# A nanobody against a gamma-glutamylcyclotransferase-like domain

How does a binder cover nonpolar side chains while satisfying the polar groups scattered among them? This site mixes helix, strand and loop, and any amide or charge buried there needs a partner to replace the water it loses.

The target is a gamma-glutamylcyclotransferase AIG2-like domain-containing protein from Flavobacteriaceae: MPHLFTYGTLQDPYIQQQVFGRSLEGSPDVLNGFRISPEKIMGRYLVAEETNSTEDRIEGVVYELEQNELTKADQYEGAAYKKKKVGLKSGKTAWVYIRA

The starting binder is a nanobody: QLQLVESGGGLVQPGGSLRLSCEASGSVDSIYSMAWYRQAPGKQRELVAWISSGGSALYADSVKGRFTISRDNAKNTVYLQMNSLRPEDTAIYYCAANVIRSGRVRFHWGKGTPVTVSS

Here is the predicted structure of the unmutated complex.
């Protein structure tokens, strides 16, 4: 079961219902070595960037998805994002969307 | 047992201001993220503003520069300051929160507070 670390609109249950067909139940977690970029995608959407600084972190929510749901998340985020596999503070391995 | 209670809605003239409040009550471990949504008659519910636990805010383009979201973590309360209101801002405004309870994050909706912008 893939894990997805979220920091933006995929935490929105209205979006979750439209993208996945269900509301998700998640867990709080932290992504170290990343920050929310000061430069938003299209001037509007938050995007994570890797800094590898021990002082940078993003607080977010981790969801457990089925593989077909991860594909739907890719379609929702679109060409402006790509996903990267990362280790979280909890020890979980998860996907995170970053700038393409 | 968890409830989100909105207040501050009402009737206001164009160009006016309102401040919405939403207080989370009941058994919560913590509120993780909070948001305001709105739904006008015949339209889909849309995100207006969202604020993370770390204070990062995101706004719909239609309200950017006019609305400000803020939170008071000590009171489990989120606010929406709405300035320079327009007739197209007329909607039911819903508070929402991602809430940590027993180590799990769940999303909760408020009941909504109506806002009417009209002469």
């Amino acid at each position: 079961m893939p894990h997805l670390f979220t920091y933006g609109t995929l935490q929105d249950p209205y979006i979750q219902q439209q993208v996945f067909g269900r509301s998700l139940e998640g867990s709080p977690d932290v992504l170290n070595g990343f920050r929310i970029s000061p430069e938003k995608i299209m001037g509007r959407y938050l995007v994570a960037e890797e800094t590898n600084s021990t002082e940078d972190r993003i607080e977010g929510v981790v969801y457990e998805l089925e593989q077909n749901e991860l594909t739907k998340a890719d379609q929702y985020e679109g060409a402006a994002y790509k996903k990267k596999k990362v280790g979280l503070k909890s020890g979980k391995t998860a996907w995170v969307y970053i700038r393409a | 047992q968890l409830q989100l209670v909105e207040s501050g809605g009402g009737l206001v003239q164009p160009g006016g201001s309102l401040r919405l409040s939403c207080e989370a009550s009941g058994s919560v471990d913590s509120i993780y993220s909070m948001a305001w949504y709105r739904q006008a008659p015949g339209k889909q519910r849309e995100l207006v503003a969202w604020i993370s636990s770390g204070g990062s805010a995101l706004y719909a383009d239609s309200v950017k520069g006019r609305f400000t979201i803020s939170r008071d973590n000590a009171k489990n309360t989120v606010y929406l300051q709405m300035n320079s209101l327009r007739p197209e801002d007329t909607a039911i405004y819903y508070c929402a929160a991602n809430v940590i309870r027993s180590g799990r994050v769940r999303f909760h909706w408020g009941k909504g507070t109506p806002v009417t912008v009209s002469s």

All structures and outcomes here are computed predictions, with no binding measured. Numbering runs sequentially along each chain, without an antibody scheme, and every mutation is in the binder.

## CDR2 and its neighbours

Problem: Binder Trp50, in CDR2, rests against target Tyr7 and Leu46. True or false: W50N changes binding very little.

Solution: False; predicted binding deteriorates, and the starting design stays. The mutant has no reliable placement on the target, perhaps because an amide suits these greasy neighbours poorly.

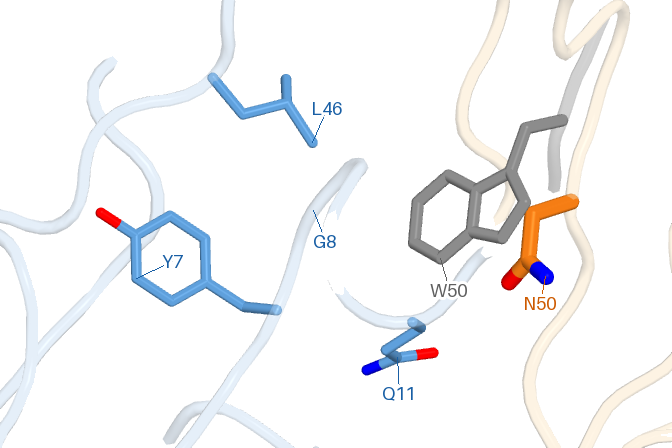
W50N is shown near target Tyr7 and Leu46, with the old side chain gray, the new one orange and target residues blue. Each close-up shows one of several predicted models, with close polar atoms joined by dashes; the text counts only contacts that most of the models share.

Problem: Binder Leu58 touches target Leu46, and Arg104 in CDR3 forms a salt bridge with target Glu25. Any benefit from L58I with R104K?

Solution: Yes, a predicted benefit, and both carry forward. Ile58 keeps its partner, Lys104 touches Glu25 without the bridge, and binder Asn98 gains a hydrogen bond to the backbone of target Gln11. Neither mutation can take sole credit.

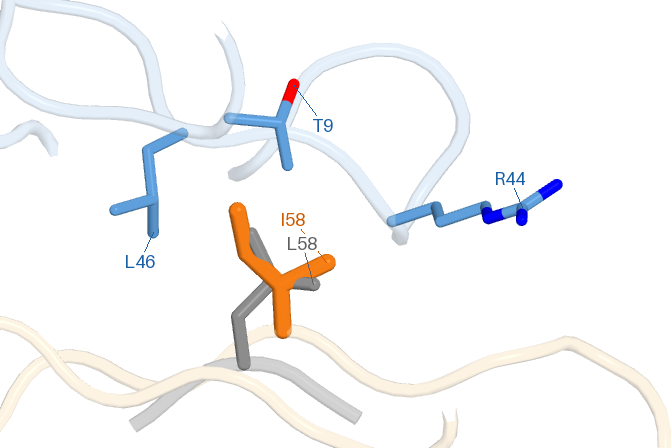
L58I is shown beside target Thr9, Arg44 and Leu46.

## CDR1 and the surrounding loops

Problem: Binder Tyr32 lies across target Pro28, Glu59, Gly60 and Val61, hydrogen bonding to the backbone at Asp29 and Gly60. Is Y32H a gain-of-affinity mutation?

Solution: Yes, modelled affinity improves, and His32 is kept. It holds the packing from Glu59 to Val61 but loses Pro28 and the hydrogen bonds, so the contacts do not explain the gain.

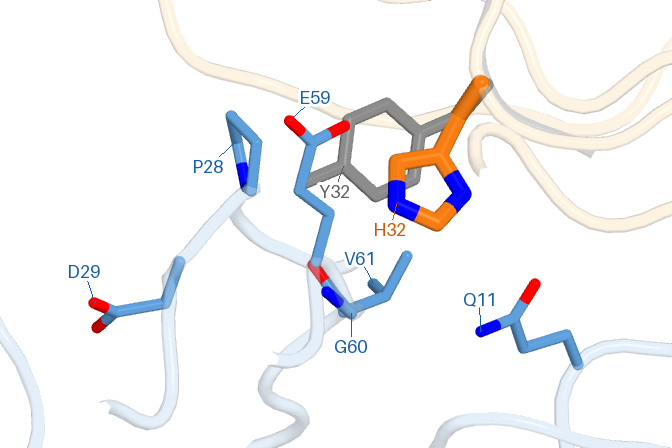
Y32H is shown with target Pro28, Glu59, Gly60 and Val61.

Problem: Binder Ser33 hydrogen bonds to target Gln11, while Ser52 has no lasting contact. S33N with S52T: good idea or bad?

Solution: Neither, really. Predicted binding holds steady, and the pair is set aside. Asn33 preserves the bond, and Thr52 only grazes target Tyr7 and Leu46.

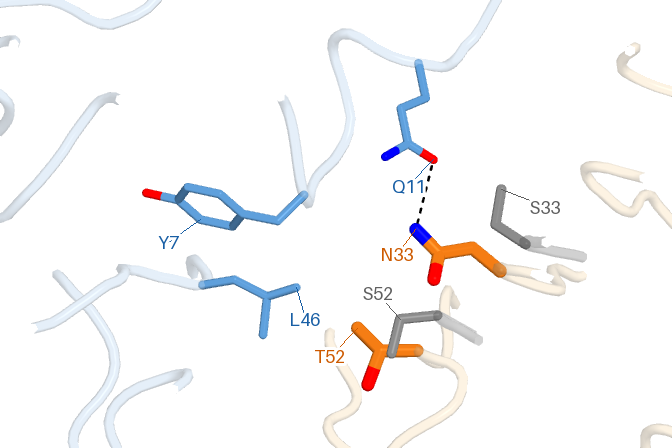
S33N and S52T appear with target Tyr7, Gln11 and Leu46.

Problem: Will S33N alone, replacing that same partner of target Gln11, bind worse?

Solution: No, about equally in the model, so serine stays. Asn33 leans on Gln11 and bonds to target Asp12, but binder Ser53 loses its bond to target Glu59. Gains and losses may cancel.

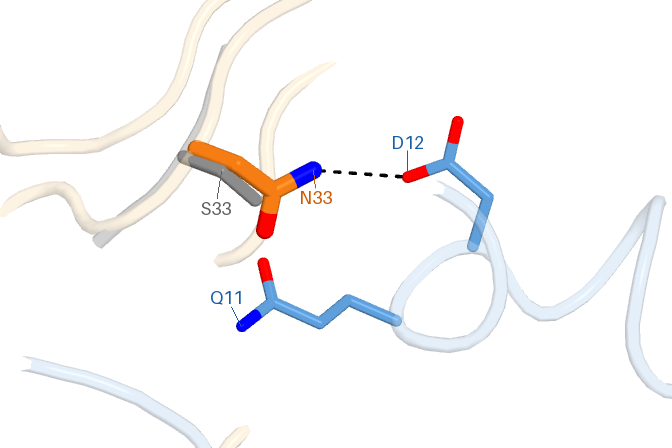
S33N is shown beside target Gln11 and Asp12.

## Across CDR3, CDR2 and CDR1

Problem: Binder Val105 pairs backbones with target Gly26 and nestles against Ser27, Pro28 and Val61; binder Phe107 covers target Pro13. True or false: V105I with F107L matters little.

Solution: False; predicted binding deteriorates sharply, and both are dropped. No dependable complex emerges. Both replacements are hydrophobic, which suggests that shape matters at one position or both.

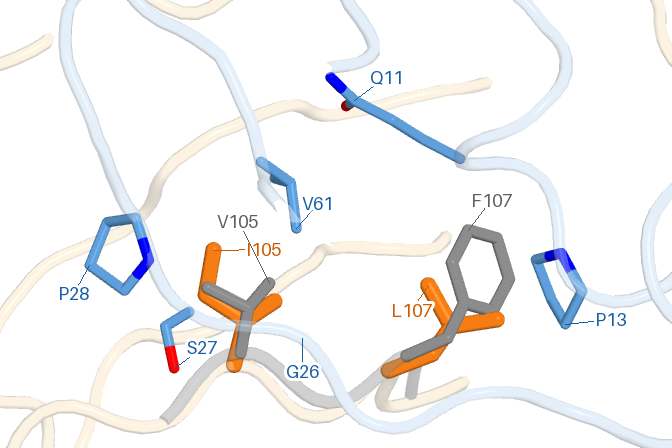
V105I and F107L appear with target Pro13, Gly26, Pro28 and Val61.

Problem: In the best design so far, Ser33 bonds to target Gln11, and Trp50 meets target Gly8 and Leu46. Any benefit from S33N with W50F?

Solution: None. The pair is a predicted liability and is discarded. Asn33 touches Gln11 without bonding, and Phe50 reaches only Gly8. Since S33N alone is neutral, suspicion falls on W50F or the combination.

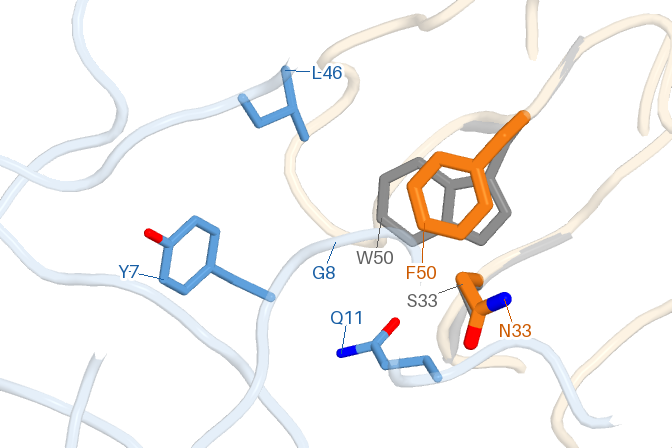
W50F and S33N appear with target Gly8, Gln11 and Leu46.

Problem: Binder His32 covers target Glu59 through Val61, binder Ser53 bonds to that glutamate, and binder Ser56 touches target Leu46. Do H32D, S53T and S56N together gain affinity?

Solution: No, they reduce computed affinity, and none stays. Asn56 adds contact with target Ile36, but Asp32 and Thr53 only skim the surface. Placing a carboxylate near Glu59 may contribute.

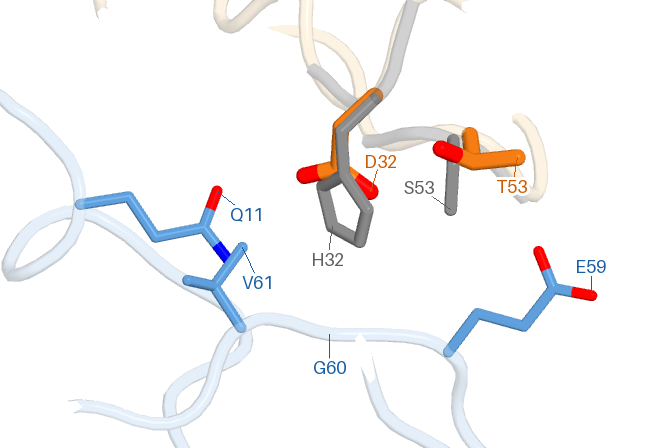
H32D and S53T appear with target Gln11, Glu59 and Val61.

Problem: Binder Ser53 bonds to target Glu59, and binder Asn98 to the backbone of target Gln11. S53R with N98V: good idea or bad?

Solution: Bad idea; predicted binding drops steeply, and both are rejected. Arg53 does form a salt bridge with Glu59, but Val98 has no side-chain group for hydrogen bonding, and binder Val105 loses its backbone pairing. One new charge pair apparently cannot cover the costs.

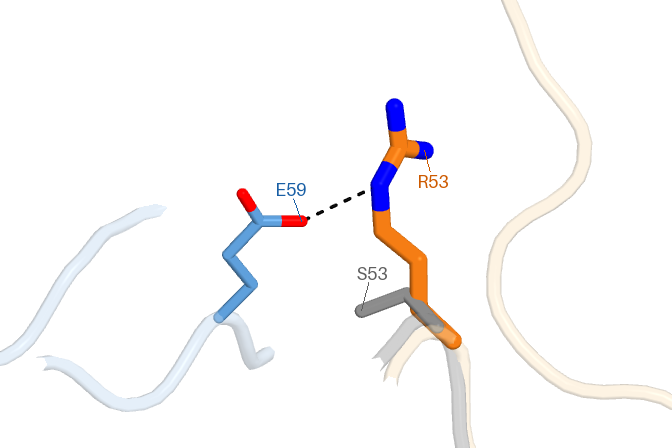
S53R is shown beside target Glu59.

Problem: Binder His32 and Ser53 engage the target strand around Glu59, while binder Trp50 meets target Gly8 and Leu46. Will the H32Q, W50N, S53Y mutant bind worse?

Solution: Yes, far worse by prediction, so it is dropped. No trustworthy arrangement remains to inspect. W50N is already unfavorable alone, though the others may add to the damage.

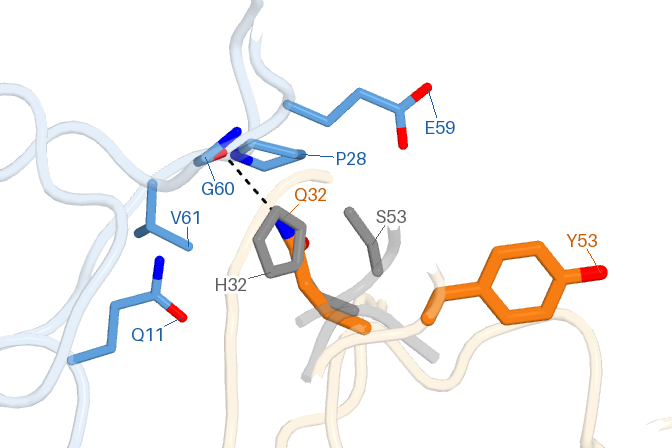
H32Q and S53Y appear with target Glu59, Gly60 and Val61.

## The face formed by CDR1 and CDR2

Problem: Binder His32 sits on target Glu59 through Val61, and binder Ser52 still lacks a steady partner. True or false: H32Y with S52T changes little.

Solution: False; predicted binding improves, and both carry forward. Tyr32 regains target Pro28, Thr52 brushes target Tyr7 and Leu46, and binder Trp50 trades Leu46 for target Thr9, Gln11 and Asp12. Since histidine beats tyrosine beside Ser52, the gain probably depends on the new context.

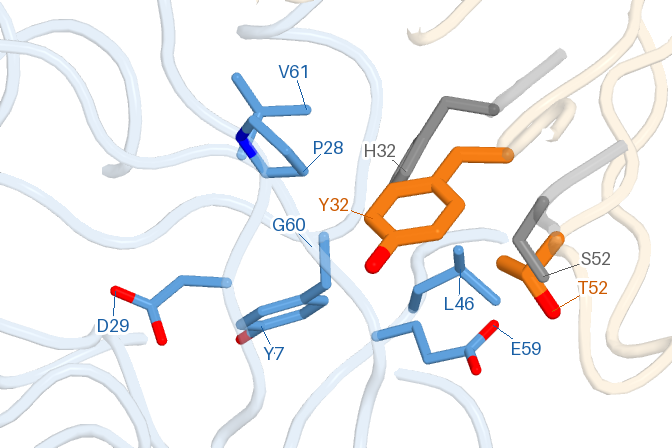
H32Y and S52T appear with target Tyr7, Pro28, Leu46 and Glu59.

Problem: Binder Ser33 bonds to target Gln11; Trp50 covers target Gly8, Thr9, Gln11 and Asp12; Ile58 touches target Lys40, Tyr45 and Leu46. Any benefit from S33N, W50L and I58F together?

Solution: Yes, a predicted benefit, and all three stay. Asn33 bonds to both Gln11 and the backbone of target Tyr7, Leu50 makes only light contact, and Phe58 lies against target Thr9, Arg44 and Tyr45. Binder Val105 loses its backbone bond. The smaller leucine may give asparagine room, but the mutations are not separated.

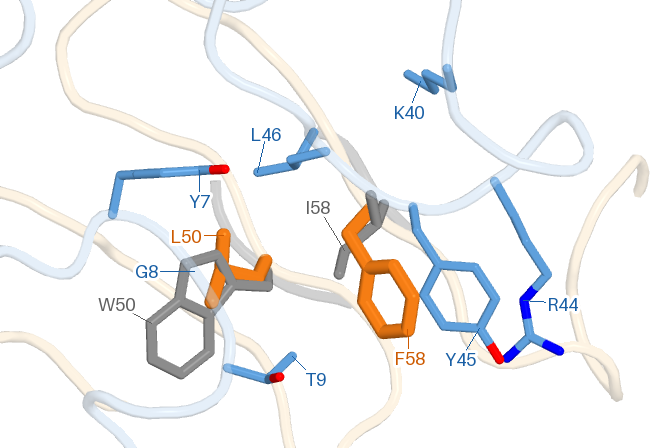
I58F and W50L appear with target Gly8, Thr9, Arg44 and Tyr45.

Problem: Binder Asn33 now links target Tyr7 and Gln11. Is N33A a gain-of-affinity mutation?

Solution: No, it greatly reduces predicted affinity, and Asn33 stays. The mutant cannot be placed with confidence. A methyl group cannot make the amide's hydrogen bonds, which probably anchor this version of the interface.

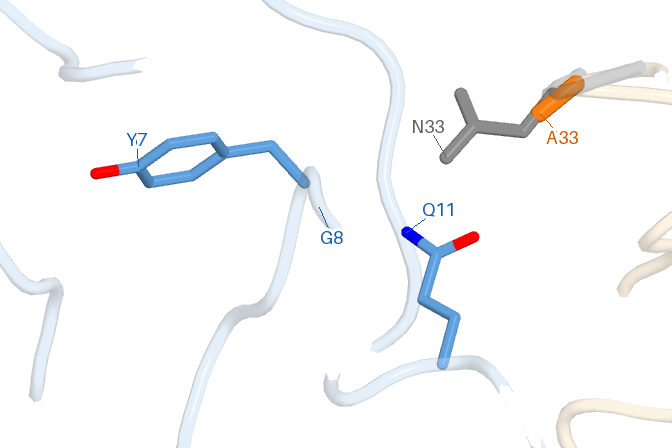
N33A is overlaid on the earlier design's pose, near target Tyr7, Gly8 and Gln11.

Problem: Binder Tyr32 rests on target Pro28, Glu59 and Gly60. Y32N: good idea or bad?

Solution: Good idea; modelled affinity rises, making this the best design so far. Asn32 bonds to target Gln11 and the Glu59 backbone while touching Gly60 and Val61, and binder Val105 recovers its backbone pairing. A compact, neutral amide seems well suited to joining the target's helix and strand.

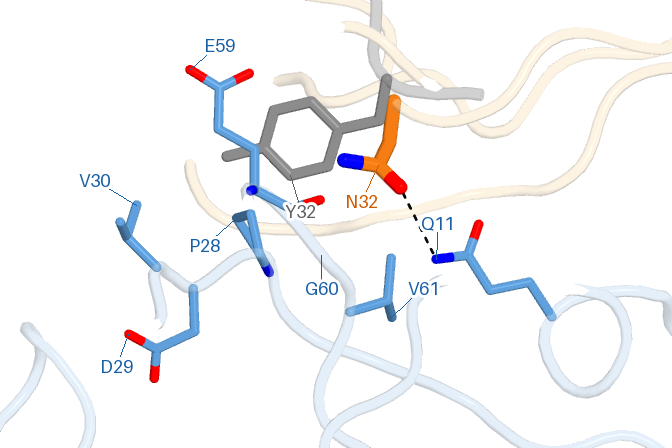
Y32N is shown with target Gln11, Pro28, Glu59 and Gly60.

Problem: Binder Phe58 contacts target Thr9, Arg44 and Tyr45. Will the F58I mutant bind worse?

Solution: No, it is expected to bind about equally, and Phe58 remains. Isoleucine exchanges Thr9 for target Lys40 and Leu46, suggesting that this loop accepts different hydrophobic shapes.

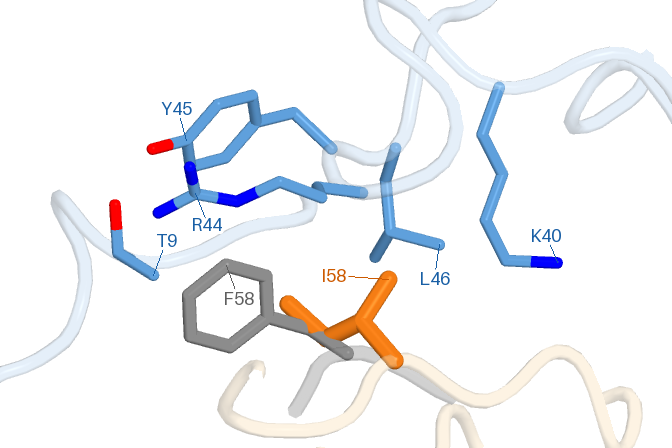
F58I is shown with target Thr9, Lys40, Arg44, Tyr45 and Leu46.

## CDR3 and the polar contacts of CDR2

Problem: Binder Ser53 bonds to target Glu59, while Lys104 grazes target Gly26 and Pro28. True or false: S53I with K104D makes little difference.

Solution: False; computed binding deteriorates badly, and neither is kept. The binder shifts, neither new residue holds a contact, and the backbone bond of its Val105 disappears. The lost hydroxyl, the reversed charge or both could be responsible.

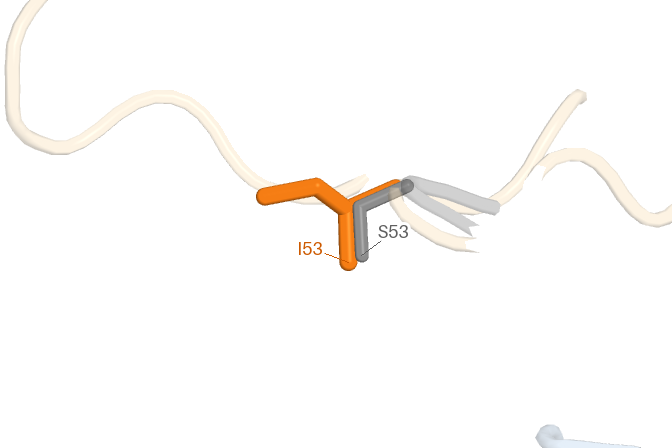
S53I is shown with the old binder laid onto the new pose.

Problem: Binder Asn98 bonds to target Gln11, and Val105 fits against target Gly26 through Pro28 and Val61. Any benefit from N98Q with V105L?

Solution: None. The pair is a large predicted liability and is dropped. No convincing bound structure appears. Each mutation preserves chemistry but adds a carbon, perhaps too much for a close fit.

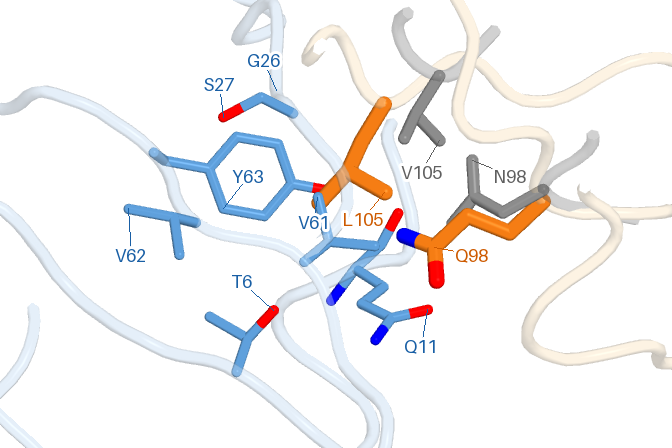
V105L and N98Q are overlaid on the earlier design's pose, near target Gln11, Gly26 and Val61.

Problem: Binder Gly103 lightly brushes target Ser27 and Pro28. Is G103A a gain-of-affinity mutation?

Solution: No, predicted affinity is unchanged, and glycine stays. Alanine makes the same faint contacts, so its methyl probably buries little surface.

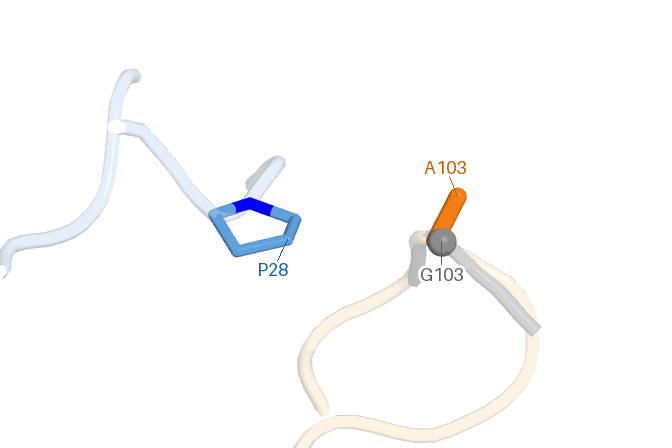
G103A is shown beside target Pro28.

Problem: Binder Ser53 bonds to target Glu59, and the backbone of binder Ala57 bonds to target Lys40. S53N with A57R: good idea or bad?

Solution: Bad idea; predicted binding falls sharply, and both are rejected. The model settles on no reliable complex. Asparagine may fit the serine's space poorly, or arginine may be repelled by Lys40.

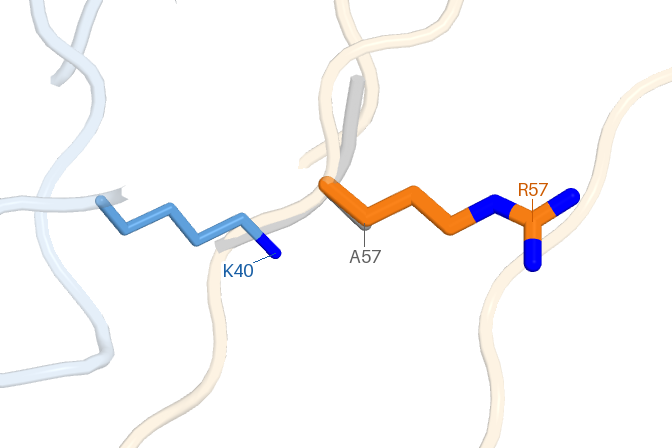
A57R is overlaid on the earlier design's pose, beside target Lys40.

## The whole interface

The best design overall carries Y32N, S33N, W50L, S52T, L58F and R104K. It is predicted to bind far better than the start, with a confidently modelled interface.

Its sequence is: QLQLVESGGGLVQPGGSLRLSCEASGSVDSINNMAWYRQAPGKQRELVALITSGGSAFYADSVKGRFTISRDNAKNTVYLQMNSLRPEDTAIYYCAANVIRSGKVRFHWGKGTPVTVSS

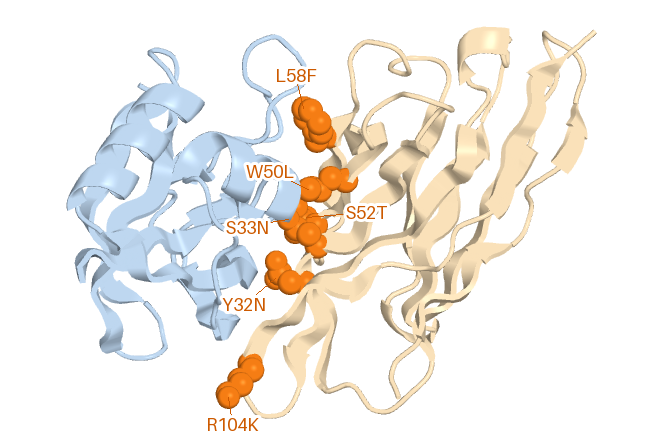
The final complex shows the target in pale blue and the binder in pale orange, with side chains that differ from the start as orange spheres.

What does this target want? The predictions favor short, neutral hydrogen-bonding side chains: binder Asn32, Asn33 and Asn98 around target Gln11, and binder Ser53 against target Glu59. Asn33 depends on context, being neutral at first but costly to replace with alanine once Leu50 and Phe58 are present.

They also favor hydrophobic cover from binder Val105 beside target Gly26 and Pro28, Phe107 on target Pro13, and phenylalanine or isoleucine at binder position 58. The unmutated framework adds contacts, including Tyr37 with target Asp12 and Asp61 with target Arg44.

In the binder, the predictions argue against alanine at 33 and asparagine at 50. They also discourage larger residues at 53 or 105 and replacing Asn98, although those warnings come only from mutants with several changes.